# Nanobody variants at a helix, loop and strand surface of ribosome-binding factor A

The surface of ribosome-binding factor A covered by the modelled nanobody comprised one side of a helix, the loop that follows it and the start of a β-strand, together with part of a neighbouring loop. It presented a mixture of charged side chains, nonpolar side chains and accessible backbone. All structures, and all gains, losses and neutral effects described here, were computed rather than measured.

Target sequence: MSRKRTSPNRNVQIADQIQRDLSELIMREVKDPRIGIVTIQSVELTPDYAHAKVYFTALTGDPEKTQEALNHASGHLHNLLFKRLHIHTVPTLHFHYDQTIEKAVEMSRLIKEANSTRAKDDDEAGAPAQDD

Starting nanobody (VHH) sequence: QVQLQESGGGLVQAGGSLRLSCAGSGRTDDLYYSAWFRQAPGKEREFVSSIRKDGSGIVYRDSVKGRFTIARDNAANAVYLQMNSLKPEDTAVYYCAAQDAGTNELYWGQGTQVTVSS

Folding the sequences together gives this model.
């Protein structure tokens, strides 16, 4: 029995499930034309599971406008998650454009340029998108 | 698993029209976004247009609005780009892309050449 908070593995498992479900729900259920091709990168839960920060990147469109549209849809998405997850408490959703992924990609690019050895069409991104 | 194949490219005179097709094969039921990108020699790949599986969410690059039309045929598992009033600056390799809703993975075709002569 956890004394202060849930174990880190349980938090990660629930966050991963939310990430998978949101990825599908946004694509299938949100019809706002401001939302193009987005990738849900990670979900951070508060310890009480009341709030989720949802980090995304956008292949198309303006990141700030995409963030506004996703947050506008957050109540709708919350209701859909509630129906899907069958848990008593579903976190409120707060969408943030993922500046950390952009910074990590920029740092990897700078390191690759310093080493200057690999084909530039393969930047070791590891992401599902072909954006090396 | 998923393969995308573009077709319909070729050589056309300015002011002409071409229709590009992107046929998907393999496990395609969860492909929900489809998009066209293009890349001219010496330039970065750029977005052209996108569409959702249900036909909503249509977006165009400003420079092609009114000239290009994206459409999808779910029965044929295909996405089309009708390109009218073509200009020399539309010359590029055009790539089809699609995103899987379940895995989040983005798939790319091999590209089809479009050349617009003046």
């Amino acid at each position: 029995m956890s004394r202060k908070r849930t174990s880190p593995n349980r938090n990660v498992q629930i966050a991963d499930q939310i990430q998978r479900d949101l990825s599908e729900l946004i694509m299938r259920e949100v019809k706002d034309p401001r939302i193009g091709i987005v990738t849900i990168q990670s979900v951070e839960l508060t310890p009480d599971y009341a709030h989720a920060k949802v980090y995304f990147t956008a292949l198309t469109g303006d990141p700030e406008k995409t963030q506004e549209a996703l947050n506008h849809a957050s109540g709708h998405l919350h209701n859909l998650l509630f129906k899907r997850l069958h848990i008593h408490t579903v976190p409120t959703l707060h969408f943030h454009y993922d500046q950390t992924i952009e910074k990590a990609v920029e740092m990897s690019r700078l390191i690759k340029e310093a080493n200057s050895t690999r084909a530039k069409d393969d930047d070791e991104a590891g992401a599902p998108a072909q954006d090396d | 698993q998923v393969q995308l194949q573009e077709s319909g490219g070729g050589l056309v005179q300015a002011g002409g029209s071409l229709r590009l097709s992107c046929a998907g094969s393999g496990r395609t039921d969860d492909l929900y976004y489809s998009a066209w990108f293009r890349q001219a020699p010496g330039k970065e790949r750029e977005f052209v247009s996108s569409i959702r599986k249900d036909g909503s969410g249509i977006v165009y690059r400003d420079s092609v609005k009114g000239r290009f039309t994206i459409a999808r045929d779910n029965a044929a598992n295909a996405v089309y780009l009708q390109m009218n009033s073509l200009k020399p600056e539309d010359t590029a390799v055009y790539y089809c892309a699609a995103q899987d809703a379940g895995t989040n993975e983005l798939y790319w075709g091999q590209g089809t050449q479009v050349t617009v002569s003046s």

Residues were numbered sequentially along each chain, not by an antibody scheme. Each variant added one mutation to the working design, meaning the best nanobody obtained up to that point. CDR1, CDR2 and CDR3 denote the nanobody's antigen-binding loops.

## CDR3 and CDR2 of the starting nanobody

For predicted binding to the target, A101I in CDR3 was harmful. The mutation replaced a methyl group with a larger, β-branched hydrocarbon. Neither the starting nanobody nor this variant could be placed reliably on the target, so the loss could not be traced to a contact. Alanine was retained.

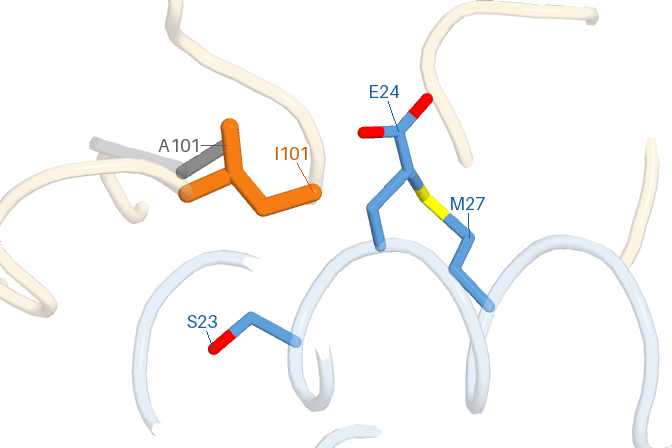
A101I near target S23, E24 and M27, with the old binder laid onto the new pose, the old side chain in gray, the new one in orange and target residues in blue. These views use one predicted model apiece and draw its polar contacts as dashes; the discussion ignores those that don't recur across predictions.

The D100L mutant was expected to bind the target less avidly than the working design. This exchange removed a negative charge from CDR3 and added nonpolar surface. The binding mode remained uncertain and offered no structural explanation, and the mutation was discarded.

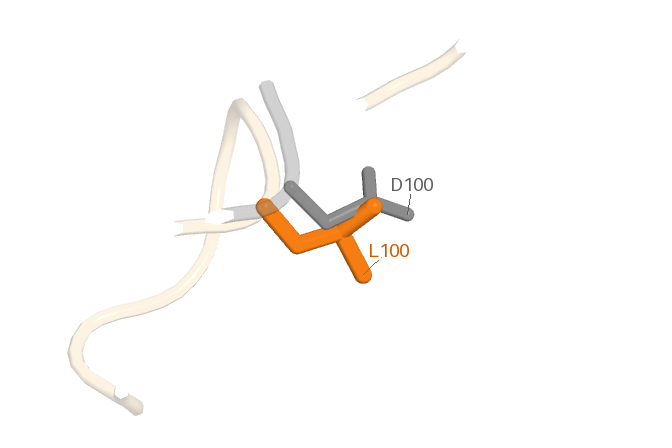
D100L with the old binder laid onto the new pose and no target residue close enough to be drawn.

The R52Y variant showed poorer predicted binding. In CDR2, a flexible, positively charged side chain gave way to a neutral aromatic ring. With no dependable model of either complex, the effects of charge and shape could not be separated. The starting nanobody remained the working design.

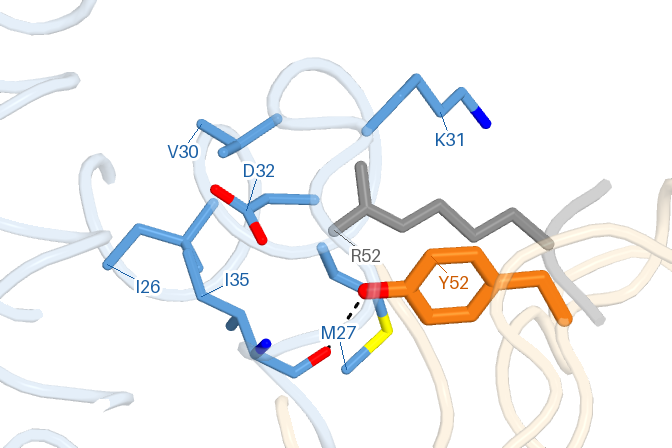
R52Y with target I26, M27, V30, K31, D32 and I35.

Following N104Q in CDR3, computed binding to the target was greatly enhanced. Whereas the asparagine form had no well-defined placement, the variant docked with Q104 against target S23 in the helix and T39 and I40 in the strand. Q104 also formed a hydrogen bond to the backbone of target I40. Glutamine carries the same amide as asparagine on a chain one methylene longer, and the extra reach probably allowed it to meet the strand backbone while lying against the adjacent residues. N104Q was carried forward.

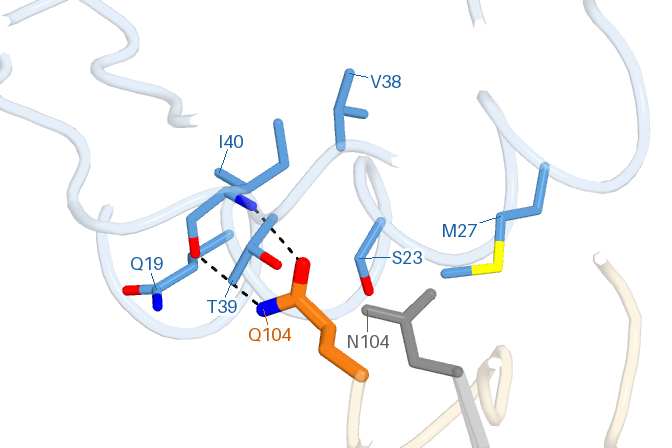
N104Q with target Q19, S23, M27, V38, T39 and I40.

## The target helix and its C-terminal end

Introducing A101L was predicted to lower binding sharply. In the working design, A101 rested against target M27, and its backbone formed a hydrogen bond with target S23. With leucine, the nanobody no longer had a reliable position. Although a larger hydrocarbon might seem a good partner for methionine, both leucine and the earlier isoleucine fared worse than alanine. This suggested that CDR3 needed a small side chain here to approach the helix, and A101 was kept.

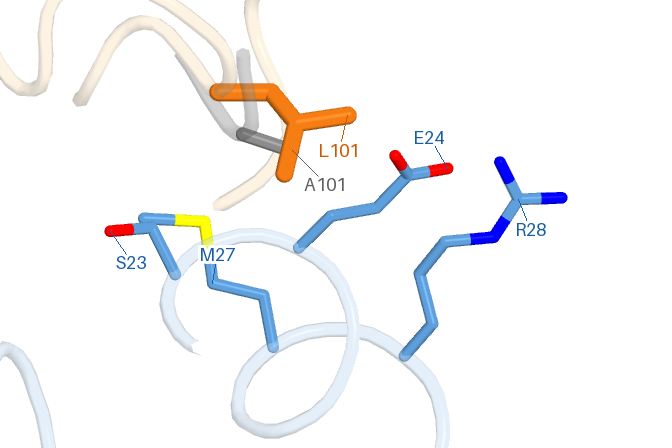
A101L with target S23, E24, M27 and R28.

Y32R in CDR1 gave a much worse predicted binder. Y32 had lain against target M27 and R28, whereas the arginine variant could not be docked with confidence. A tyrosine ring offers a broad face to both methionine and arginine side chains. The mutation probably sacrificed that fit, and may also have brought a positive charge too close to target R28. It was not retained.

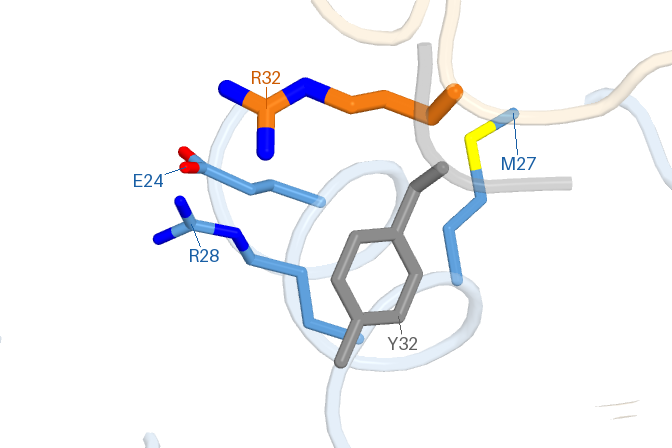
Y32R with target E24, M27 and R28.

For modelled binding, R52T was very harmful. R52 had donated hydrogen bonds to the backbone of target I26, M27 and V30, where the helix runs into the loop. The C-terminal end of a helix exposes carbonyl oxygens, which suit the positively charged guanidinium group of arginine. Threonine, short and neutral, presumably could not reach them, and the variant had no dependable binding mode. The working design was unchanged.

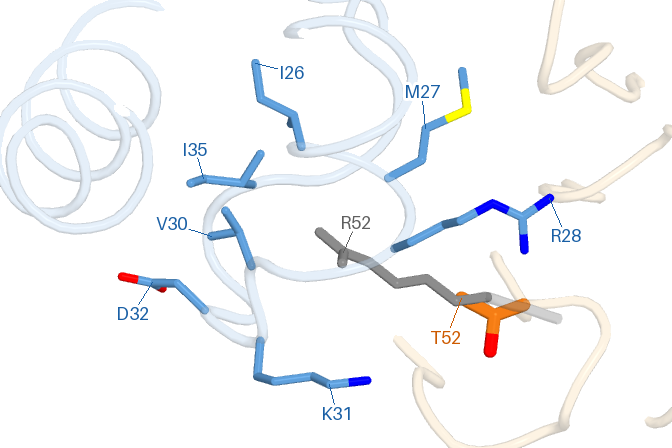
R52T with target I26, M27, R28, V30, K31, D32 and I35.

The R52Q mutant was expected to bind less avidly than the working design. The nanobody shifted on the target, and the hydrogen bonds from R52 to the target backbone were replaced by only a glancing contact between Q52 and target K31. Glutamine can donate hydrogen bonds, but that ability alone appeared insufficient without the length, charge and forked tip of arginine. R52 was again retained.

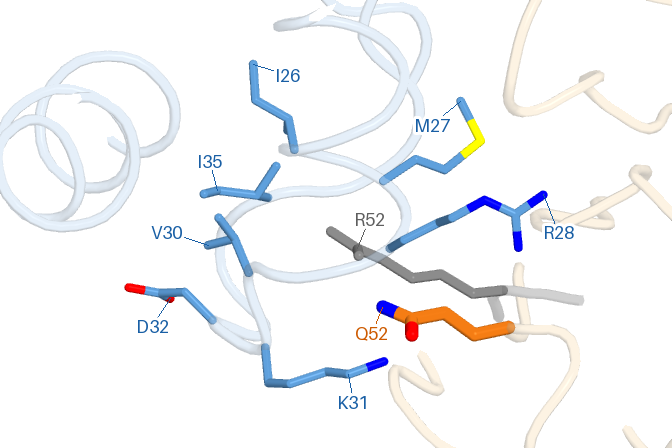
R52Q with target I26, M27, R28, V30, K31, D32 and I35.

The G102N variant showed essentially unchanged predicted binding. G102 in CDR3 had only grazed target S23, and N102 made similarly marginal contact with target S23, E24 and R28. There seemed to be room for a side chain here, but the amide found no firm partner. Glycine stayed in the working design.

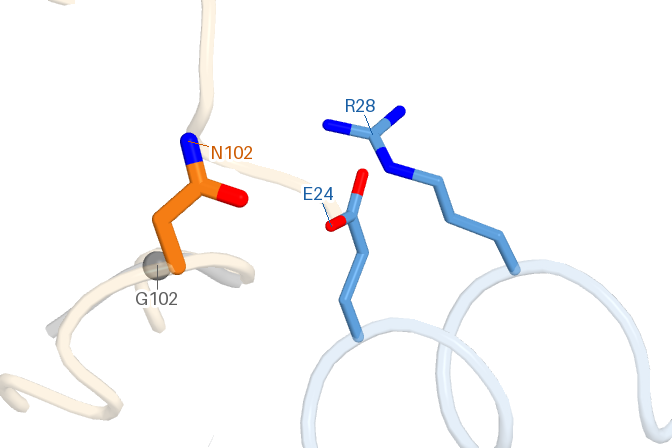
G102N with target E24 and R28.

## The target loop between helix and strand

Following Y33I in CDR1, predicted binding was enhanced. Y33 had contacted target G36 and I37 and formed a hydrogen bond to the backbone of target I35. I33 gave up that bond, kept the contacts with G36 and I37, and also reached target M27. The nanobody shifted, and its R52 gained a hydrogen bond to the I35 backbone. The compact aliphatic side chain may have fitted this nonpolar patch better while letting arginine take over the polar role of tyrosine. Y33I joined N104Q in the working design.

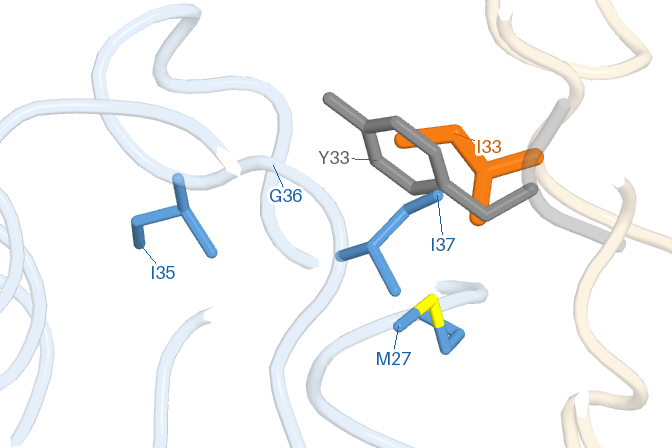
Y33I with target M27, I35, G36 and I37.

Introducing R52P was predicted to lower binding severely. In the updated working design, R52 bonded to the backbone of target M27, V30 and I35. Proline, which cannot donate a hydrogen bond, made no persistent contact with the target. The nanobody also moved, losing framework contacts between its F37 and target T60 and between its W108 and target L59. Loss of the arginine bonds was a likely cause, perhaps compounded by the constraint that proline places on the backbone. The variant was set aside.

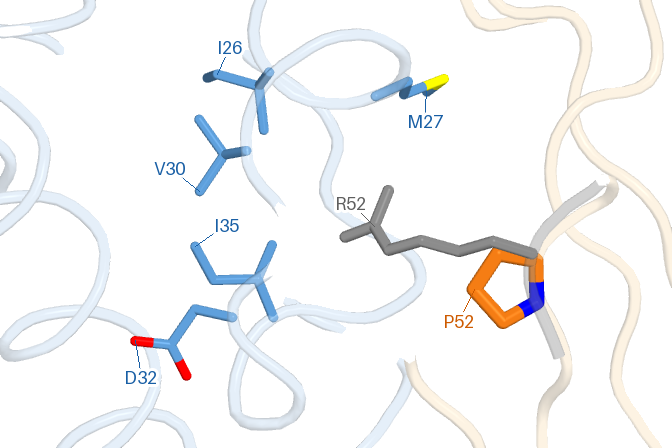
R52P with target I26, M27, V30, D32 and I35.

G57V in CDR2 gave a better predicted binder. G57 had made no sustained contact, whereas V57 sat against target K31 and P33. The proline ring and the hydrocarbon stem of lysine both offer nonpolar surface, which valine plausibly covered. Elsewhere, nanobody F37 gained contact with target I37 as nanobody Q99 lost it, and nanobody R52 came close to the like charge of target K31. The added packing apparently outweighed any cost of these rearrangements, and G57V was carried forward.

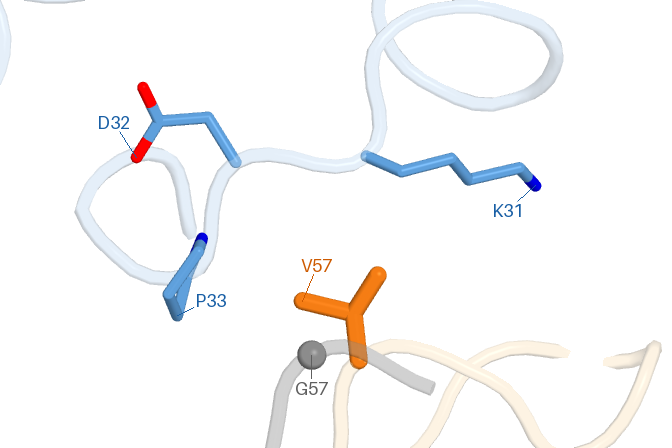
G57V with target K31, D32 and P33.

## CDR3 and CDR2 around the rim of the site

For predicted binding, E105N in CDR3 was largely inconsequential. Neither glutamate nor asparagine engaged the target consistently, which may explain why removing the negative charge mattered so little. A contact between nanobody A101 and target E24 was lost without an evident penalty. The mutation was not adopted.

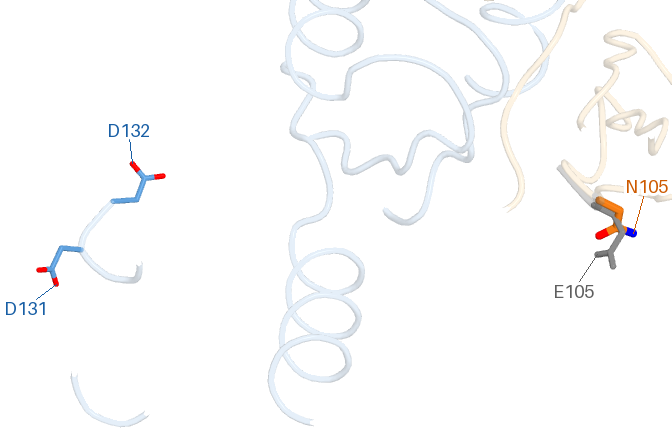
E105N with target D131 and D132.

The E105K mutant was expected to bind the target much as the working design did. Like glutamate, lysine formed no lasting contact with the target. Acidic, neutral and basic side chains therefore performed similarly, suggesting that position 105 lay outside the effective interface. E105 was kept.

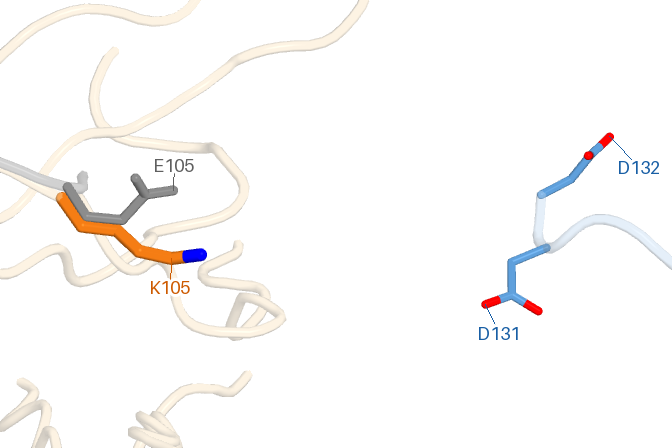
E105K with target D131 and D132.

The V57F variant showed far poorer predicted binding. F57 still lay against target K31 and P33, as valine had. However, nanobody D54 lost its salt bridge with K31, and nanobody V59 lost its contact with P33. The bulky ring probably crowded these neighbours away from the target residues they shared. Taken with G57V, this pointed to an intermediate preferred size, with glycine too small to reach the loop and phenylalanine too large for its surroundings. Valine was retained.

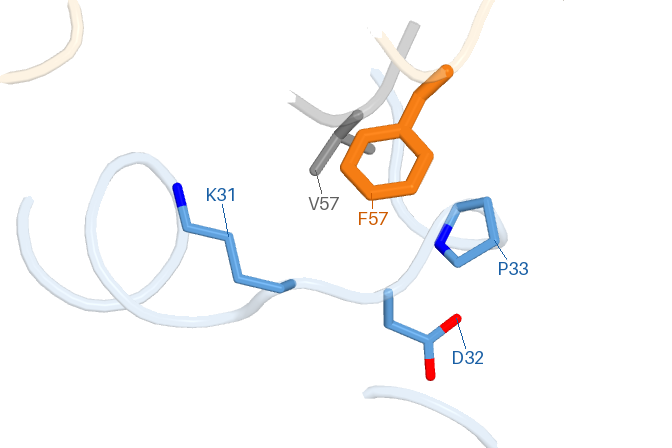
V57F with target K31, D32 and P33.

## The interface as a whole

The best design overall carried Y33I, G57V and N104Q. It was predicted to bind far better than the starting nanobody, and its interface was modelled with confidence.

Final nanobody sequence: QVQLQESGGGLVQAGGSLRLSCAGSGRTDDLYISAWFRQAPGKEREFVSSIRKDGSVIVYRDSVKGRFTIARDNAANAVYLQMNSLKPEDTAVYYCAAQDAGTQELYWGQGTQVTVSS

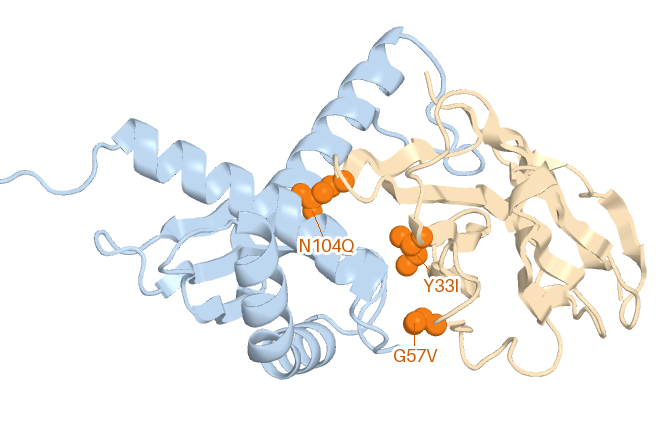
The whole final complex, with the target in pale blue, the nanobody in pale orange and the side chains that differ from the start as orange spheres.

The predictions favored polar side chains long enough to reach the target backbone: glutamine at nanobody position 104 for the strand at I40, and arginine at 52 for the helix end and loop at I26, M27, V30 and I35. Around these they favored closely fitted packing, with tyrosine at 32 against target M27 and R28, isoleucine at 33 against target G36 and I37, valine at 57 against target K31 and P33, and a small alanine at 101 against the helix.

Other contacts supported the final model but were not tested by mutation. Nanobody D30 and D54 formed salt bridges with target R28 and K31, respectively, and nanobody Q99 formed hydrogen bonds with target T39 and the V38 backbone. Nanobody V59 and L106 covered target P33 and I37, while framework residues F37, F47 and W108 together covered target I37, L59 and T60.

The changes to avoid, according to the predictions, were replacing nanobody R52, placing arginine at 32, enlarging 101 to a branched hydrocarbon and enlarging 57 to phenylalanine. Leucine at 100 was also disfavored, although it was tried only in the starting nanobody, and the substitutions at 102 and 105 offered no clear gain. Overall, the models favored hydrogen bonds to this target's exposed backbone, surrounded by nonpolar side chains that filled the available space without displacing their neighbours.